User: The target is a bacterial DUF3343 domain-containing protein: MRYGVIAFDSTHAAIHAEKRLKARCKVSMMPTPRQITASCGISIRFFPDDLGVVREELAALGSSRLYAIYGIADDGSIHPV
The starting antibody Fv, numbered sequentially along each chain, is: VH: QVQLVQSGAEVKKPGSSVKVSCKASGGSISLDIISWVRQAPGQGLEWMGWILSKYRITNYAQKFQGRVIITADESSNTAYMELNSLKSEDTAVYYCAKRQESEDDFFGGSHYEYKMIWGQGTMVTVSS VL: DIVLTQTPLSLPVSLGDQASISCRSSQSLLNVFGNYSLHWYLQKPGQSPKLLIYKGSYRFSGVPDRFSGSGSGTDFTLKISRVEAEDLGVYFCSQSFYSGQLTFGAGTKLELK

Predicted starting complex, target first:
Amino acid sequence: MRYGVIAFDSTHAAIHAEKRLKARCKVSMMPTPRQITASCGISIRFFPDDLGVVREELAALGSSRLYAIYGIADDGSIHPV
Amino acid sequence: QVQLVQSGAEVKKPGSSVKVSCKASGGSISLDIISWVRQAPGQGLEWMGWILSKYRITNYAQKFQGRVIITADESSNTAYMELNSLKSEDTAVYYCAKRQESEDDFFGGSHYEYKMIWGQGTMVTVSS
Amino acid sequence: DIVLTQTPLSLPVSLGDQASISCRSSQSLLNVFGNYSLHWYLQKPGQSPKLLIYKGSYRFSGVPDRFSGSGSGTDFTLKISRVEAEDLGVYFCSQSFYSGQLTFGAGTKLELK
């Protein structure tokens, strides 16, 4: 996994998640990769080593139906994690 | 309660540029995606791109990549769409649209509301 | 790219009729969150589009209950149980399946016979 991506169906969910995550690890907002089927155009990029922190913070936000976590491989392929 | 008010109609010559403004009232534009969509006379709607200005993120439709620039000025709560190298086929009504969400939609329910609020449109006519 | 095909392109009606408009997508619009990324708009003459139905079947706030949306996967339908004069105009379906790309159907003109 070269980096992780968190996708959302809601722009405000993405913004709230980014606020929580940036207090604990380095994250950045990015356009949602085309391969991910989400109606929100905004995703959060994170470093692979921070996956544990990311999972912890997103679970605290609410329902798992509000987000989806992916790994991006070196060849650009996208995998749920 | 959010309203989008666009700049007035423009007549342009081929090869020139146009910059359409979209001022929001009743809420800040910085945390919402602002989309630009056009409609040629008698035709359907065509998406051009969007901006999320707080994070300086833009996304352009492939057709307009290289000709369109979407920007925003947070101090005036105004988004802009600039289309360069105008041709007669760029004659259209240009709309801004805002996806608006409430905080109750993403934490309190089983689904979120997909709200879209449109500006009144700006007619751009390209003729020699 | 996702193509949305609306039928019919013109729908002549009398006031009080039931109207039905179809939107077919070139691929399924069920996203990873379990939402149908298909929406319906009405554009009245000289006006901007107004949202009627979102996510396949949810009425937008303030939309009368004579409007209903249904469908799944690739096939979606907008129904008007009793057409009123204020319902005349052009109806568009729209998709938001890939968040960076929006597309629209060609439109269906609802007009008096």
């Amino acid at each position: 996994m070269r980096y992780g991506v968190i996708a959302f169906d809601s722009t405000h969910a993405a913004i709230h998640a980014e606020k929580r995550l940036k207090a604990r690890c380095k994250v950045s907002m990015m356009p949602t990769p085309r391969q991910i089927t989400a109606s929100c155009g905004i995703s959060i990029r994170f470093f692979p080593d921070d996956l544990g922190v990311v999972r912890e913070e997103l679970a605290a936000l609410g329902s798992s139906r509000l987000y989806a976590i992916y790994g991006i491989a070196d060849d650009g392929s996208i995998h749920p994690v | 309660q959010v309203q989008l008010v666009q700049s007035g109609a423009e007549v342009k010559k081929p090869g020139s540029s146009v910059k359409v403004s979209c001022k929001a009232s009743g809420g800040s534009i910085s945390l919402d995606i602002i989309s630009w969509v056009r409609q040629a006379p008698g035709q359907g709607l065509e998406w051009m791109g969007w901006i999320l200005s707080k994070y300086r993120i833009t996304n352009y439709a492939q057709k307009f990549q290289g000709r369109v620039i979407i920007t925003a000025d947070e101090s005036s709560n105004t988004a802009y769409m600039e289309l360069n190298s105008l041709k007669s086929e760029d004659t259209a009504v240009y709309y801004c649209a805002k996806r608006q969400e409430s905080e109750d939609d993403f934490f309190g329910g089983s689904h979120y509301e997909y709200k879209m609020i449109w500006g009144q449109g700006t007619m751009v006519t390209v003729s020699s | 790219d996702i193509v949305l095909t609306q039928t019919p392109l013109s729908l002549p009606v009398s006031l009080g009729d039931q109207a039905s408009i179809s939107c077919r997508s070139s691929q399924s619009l069920l996203n990873v969150f379990g939402n149908y990324s298909l929406h319906w708009y009405l554009q009245k003459p000289g006006q901007s589009p107004k949202l009627l139905i979102y996510k396949g079947s949810y009425r937008f706030s303030g939309v009368p209950d004579r409007f209903s949306g249904s469908g799944s996967g690739t096939d979606f339908t907008l129904k008007i149980s009793r057409v009123e004069a204020e319902d005349l105009g052009v109806y568009f379906c729209s998709q938001s399946f890939y968040s960076g790309q929006l597309t629209f159907g060609a439109g269906t003109k609802l007009e008096l016979k």

Expert: All structures and changes in binding here come from computation, not measurement.

User: What's the verdict on phenylalanine in place of heavy Tyr112 and leucine in place of light Phe97?

Expert: Favourable: predicted binding improves, making this the best design so far. Without its hydroxyl, heavy 112 gives up hydrogen bonds to target Asp9 and Ser39 and rests against Ser10. Leucine keeps the packing on target Thr37. These contacts don't explain the gain.

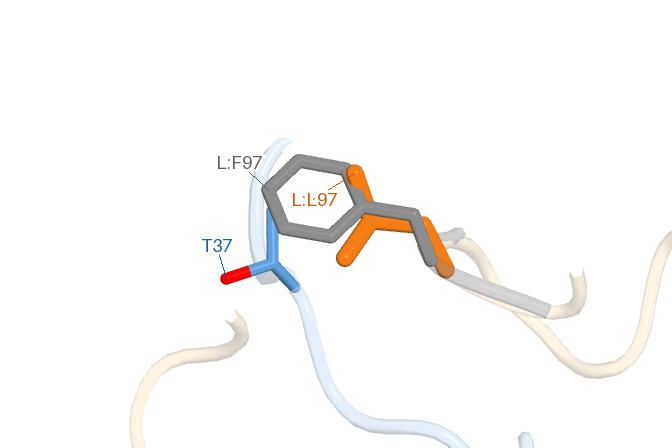
Leucine in place of light Phe97 by target Thr37, with old side chains gray, new ones orange and target residues blue. Only one of the repeated predictions is pictured each time, with dashes for its possible hydrogen bonds; some don't hold up in repeat predictions, and the text doesn't count them.

User: Say what tyrosine, histidine and asparagine in place of heavy Leu52, Arg99 and Phe112, plus phenylalanine in place of light Leu97, do to the interaction.

Expert: They loosen it greatly in the prediction. Tyrosine adds contact with target Ile15, but histidine loses arginine's hydrogen bond to the target's Ser39 backbone. The other mutations keep their partners, leaving the cause uncertain.

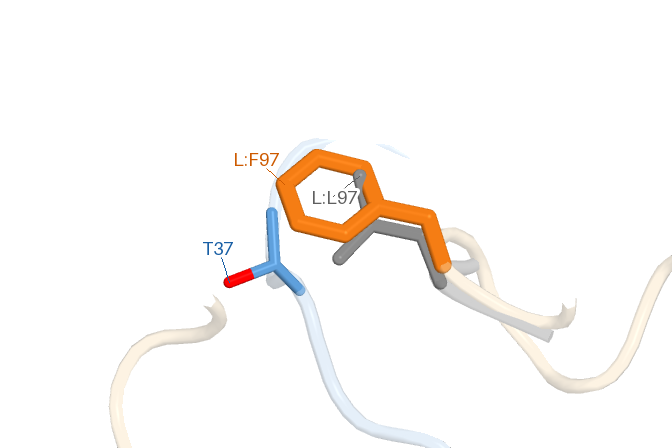
Phenylalanine in place of light Leu97, by target Thr37.

User: Are leucine, isoleucine and leucine in place of heavy Tyr55, Phe106 and Phe107, with aspartate in place of light Val32, expected to increase affinity?

Expert: No; little change is expected, so they aren't kept. Heavy 55 trades its hydrogen bond to target Glu18 for packing on Met30 and Pro31. Heavy 106 leaves target His16 as 107 reaches it, and aspartate adds hydrogen bonds to target Thr37. Gains and losses may cancel.

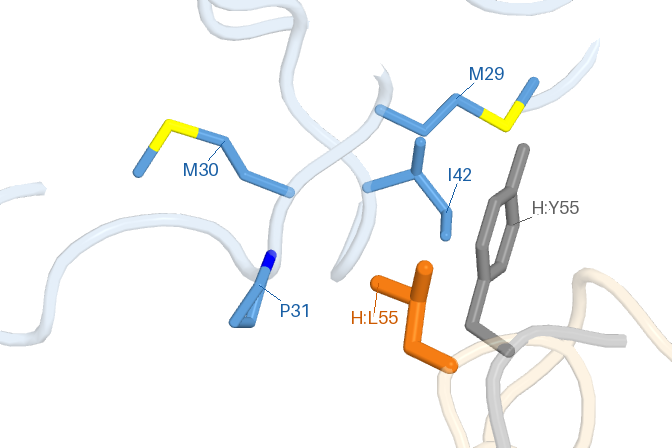
Leucine in place of heavy Tyr55 near target Met29, Met30 and Pro31, with the old binder overlaid on the new pose.

User: I'm planning glutamine in place of heavy Arg99 and isoleucine in place of light Ser99. What happens to binding?

Expert: Predicted binding decreases. Both lose hydrogen bonds to the target backbone, arginine's at Ser39 and serine's at Thr32. Isoleucine touches target Gly41 instead, but has no hydroxyl to bond with.

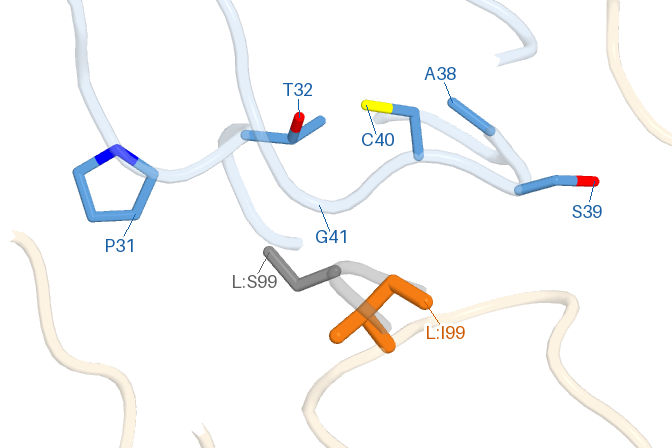
Isoleucine in place of light Ser99, near target Thr32 and Gly41.

User: What's the verdict on methionine and glycine in place of heavy Phe106 and Phe112, and proline in place of light Phe33?

Expert: Unfavourable, with weaker predicted binding. Light Phe33, in CDR-L1, lies across target Ala7, Phe8, Tyr67 and Ala68, and proline holds none of them. Glycine abandons target Ser10, while methionine still reaches His16. Losing so much ring packing is a plausible cause.

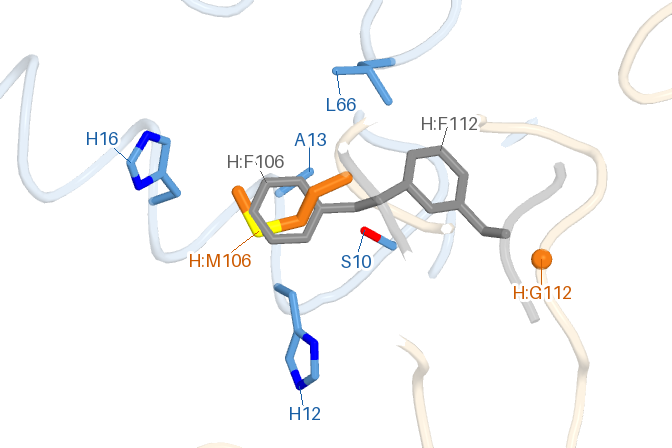
Methionine and glycine in place of heavy Phe106 and Phe112, near target Ser10, His12 and His16.

User: Say what glutamine and methionine in place of heavy Ser102 and Phe106, with aspartate and proline in place of light Asn31 and Gly100, do to the interaction.

Expert: The modelled interaction loosens. Light Asn31 hydrogen-bonds to target Asp9, whereas aspartate sets one negative charge beside another, probably repelling it. The other new residues make no lasting contact.

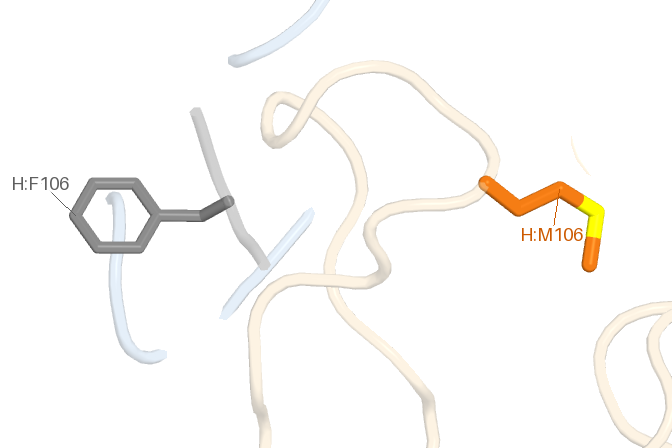
Methionine in place of heavy Phe106, with the old binder overlaid on the new pose.

User: Are leucines in place of heavy Ile33 and Ile57, with isoleucine in place of light Val32, expected to increase affinity?

Expert: Yes, an increase is expected, and this becomes the best design so far. Heavy 33 now packs against target Ile42, which it only grazed, while heavy 57 shifts from Ile42 to Met30. Light 32 keeps its backbone bond with target Thr37 and extends to Ala38 and Tyr70. Together they seem to fit these hydrophobic surfaces more closely.

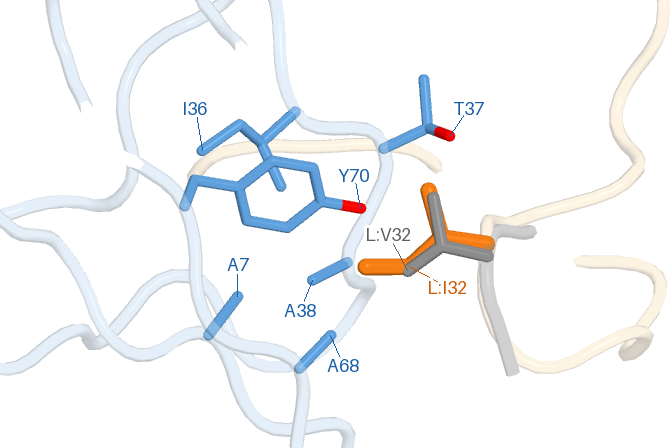
Isoleucine in place of light Val32, near target Thr37, Ala38 and Tyr70.

User: I'm planning histidine in place of heavy Tyr55, and glutamine, glutamine and leucine in place of light Asn31, Leu97 and Ser99. What happens?

Expert: Predicted binding falls sharply. The original residues touch target Glu18, Asp9, Thr37 and Thr32, respectively. The variant has no reliable pose, so its contacts can't explain the drop.

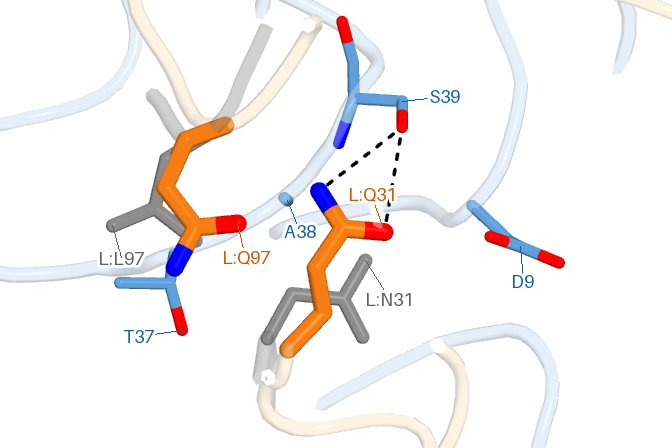
Glutamines in place of light Asn31 and Leu97, near target Asp9, Thr37 and Ser39.

User: What's the verdict on arginine, alanine and leucine in place of heavy Leu31, Leu33 and Phe112, with threonine in place of light Ile32?

Expert: Unfavourable, with much weaker predicted binding and a shifted pose. Heavy 31 and 33 let go of target Ile15 and Ile42, and 112 moves to Gly41. Threonine adds hydrogen bonds to target Thr37 but loses the packing on Ala38 and Tyr70. Polar gains apparently don't replace this hydrophobic contact.

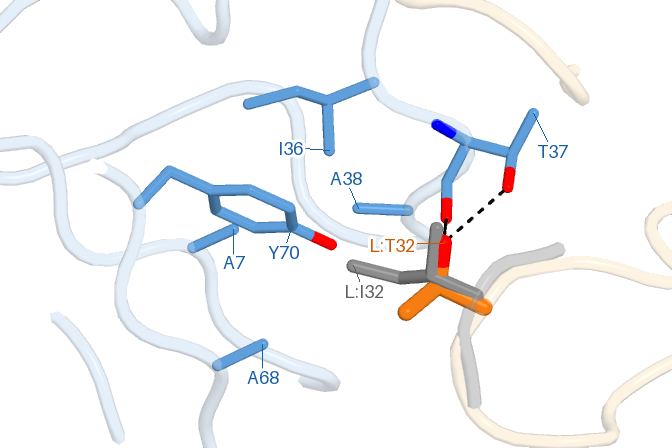
Threonine in place of light Ile32, near target Thr37, Ala38 and Tyr70.

User: Say what proline and glutamate in place of heavy Glu103 and Gly109, with glutamine in place of light Gly100, do to the interaction.

Expert: They are predicted to loosen it. Neither heavy position holds the target before or after, and light 100 only brushes it. Heavy Trp50 loses target Pro31, so altered loop shape might act indirectly.

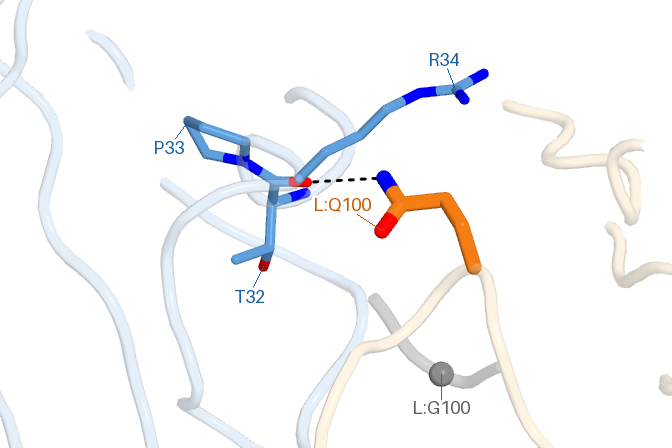
Glutamine in place of light Gly100 near target Thr32 and Arg34, with the old binder overlaid on the new pose.

User: Are leucine, arginine and tryptophan in place of light Ser96, Leu97 and Tyr98 expected to increase affinity?

Expert: No; a decrease is expected. In CDR-L3, position 96 swaps a backbone hydrogen bond to target Ser39 for packing. Arginine still touches target Thr37, but tryptophan loses both Thr37 and tyrosine's hydrogen bond to Arg34. The lost bonds may matter.

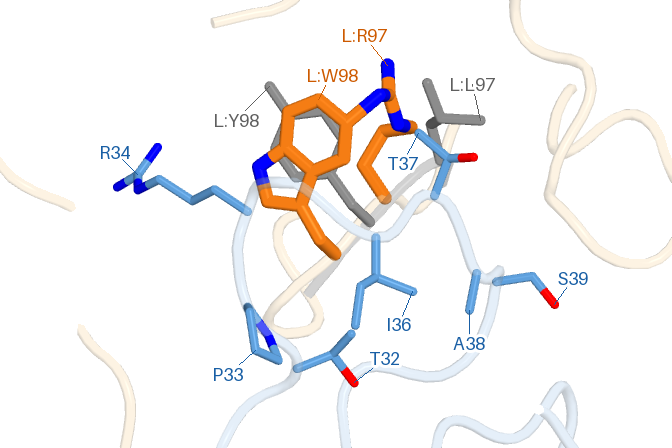
Arginine and tryptophan in place of light Leu97 and Tyr98, near target Arg34 and Thr37.

User: I'm planning glutamine in place of heavy Arg99 and lysine in place of light Ser99. What happens?

Expert: Computed binding decreases. Heavy Arg99 has little contact to lose by now. Lysine forfeits serine's bond to target Thr32 and lies against Arg34, also positive, which loses its salt bridge with light Asp1. That suggests the light mutation is the costlier.

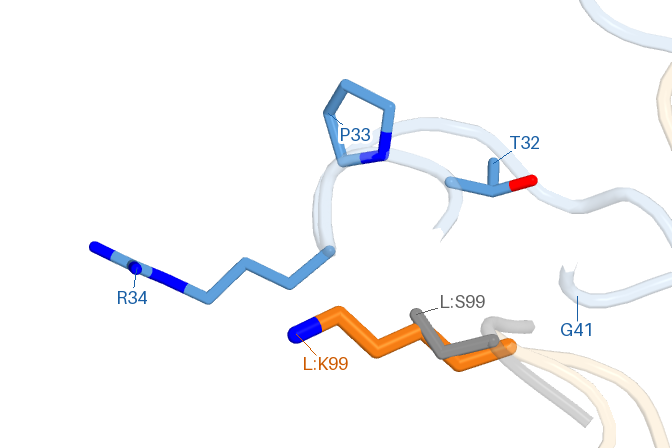
Lysine in place of light Ser99, near target Thr32 and Arg34.

User: What's the verdict on tyrosine in place of heavy Glu101, and methionine, tyrosine and glutamate in place of light Ile32, Phe33 and Tyr98?

Expert: Strongly unfavourable for predicted binding. Heavy Glu101, in CDR-H3, hydrogen-bonds to target Ser10, Thr11 and the His12 backbone at the start of a helix, where negative charge is typically welcome. Tyrosine merely rests on His12. Light 32 loses its backbone bond with target Thr37, light 33 gains a bond to Ala7 but covers less, and light 98 detaches.

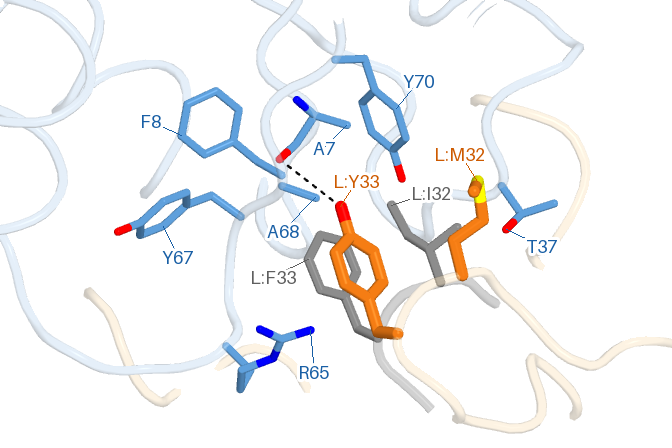
Methionine and tyrosine in place of light Ile32 and Phe33, near target Ala7, Thr37 and Tyr67.

User: Say what lysine and glutamine in place of heavy Asp32 and Arg99, with threonine in place of light Ser99, do to the interaction.

Expert: It loosens in the prediction. Lysine drops aspartate's hydrogen bond to target His12. Glutamine bonds to target Thr11, but heavy Glu101 loses that residue's backbone. Even threonine, despite its hydroxyl, misses serine's bond to target Thr32.

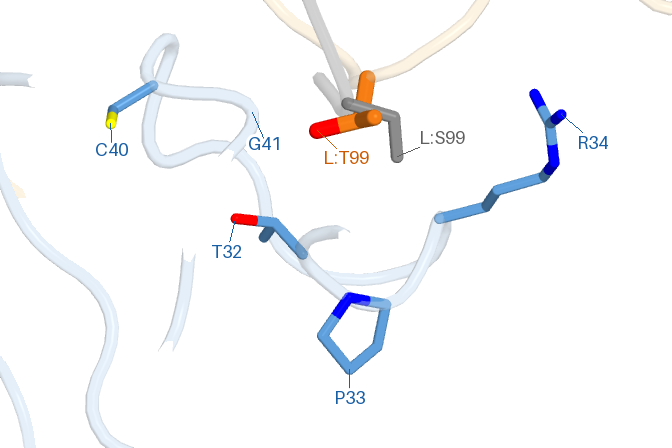
Threonine in place of light Ser99, near target Thr32, Arg34 and Gly41.

User: Are glutamine and tyrosine in place of heavy Arg99 and Asp105, with arginine and methionine in place of light Asn35 and Ser37, expected to increase affinity?

Expert: Yes, an increase is expected, and all are kept. Light 35 turns a hydrogen bond with target Asp9 into a salt bridge, and light 37 packs on target Ser39 instead of bonding to it. Neither heavy mutation makes steady contact. Charge pairing plausibly helps, though no variant isolates it. Glutamine at heavy 99 also appears in weaker variants, so their losses may stem from the accompanying mutations.

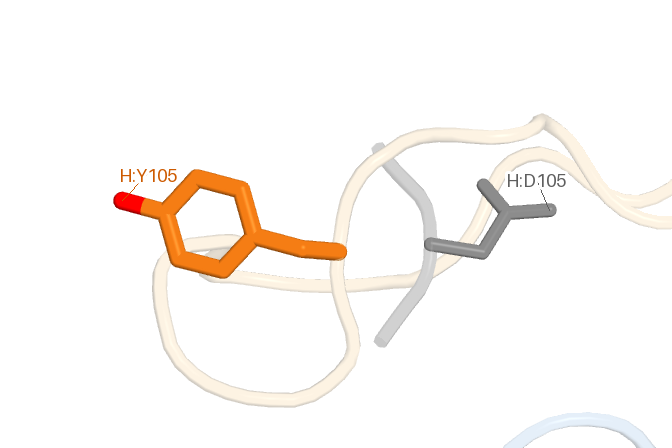
Tyrosine in place of heavy Asp105, with the old binder overlaid on the new pose.

User: Which design is best overall?

Expert: That variant, predicted to bind far better than the start: VH: QVQLVQSGAEVKKPGSSVKVSCKASGGSISLDLISWVRQAPGQGLEWMGWILSKYRLTNYAQKFQGRVIITADESSNTAYMELNSLKSEDTAVYYCAKQQESEDYFFGGSHFEYKMIWGQGTMVTVSS VL: DIVLTQTPLSLPVSLGDQASISCRSSQSLLNIFGRYMLHWYLQKPGQSPKLLIYKGSYRFSGVPDRFSGSGSGTDFTLKISRVEAEDLGVYFCSQSLYSGQLTFGAGTKLELK

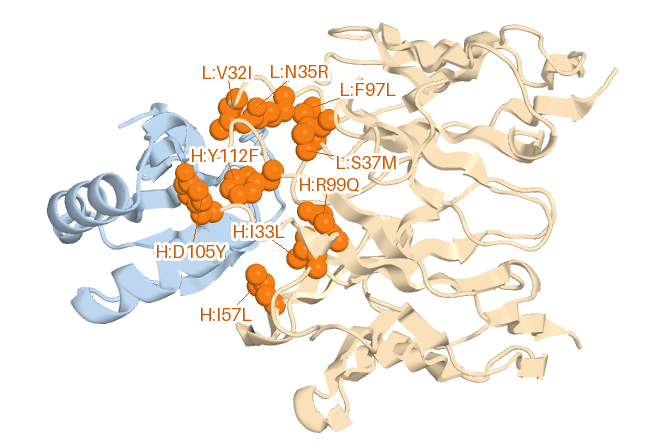
The final complex, target pale blue and binder pale orange, with side chains that differ from the start as orange spheres.

User: What does this target want from a binder?

Expert: With the caveat that mutations come in groups, the predictions favor hydrophobic coverage: leucines at heavy 31, 33 and 57 against target Ile15, Ile42 and Met29 to Pro31, isoleucine at light 32 against Thr37 and Tyr70, and phenylalanine at light 33 across Phe8 and Tyr67.

Around that, they favor glutamate at heavy 101 by target Thr11, arginine at light 35 opposite Asp9, tyrosine at light 98 on Arg34, and a small serine at light 99 bonding to Thr32. They disfavor negative charge beside target Asp9, positive charge beside Arg34, larger residues at light 99, and stripping away the packing at heavy 31 and 33 or light 33.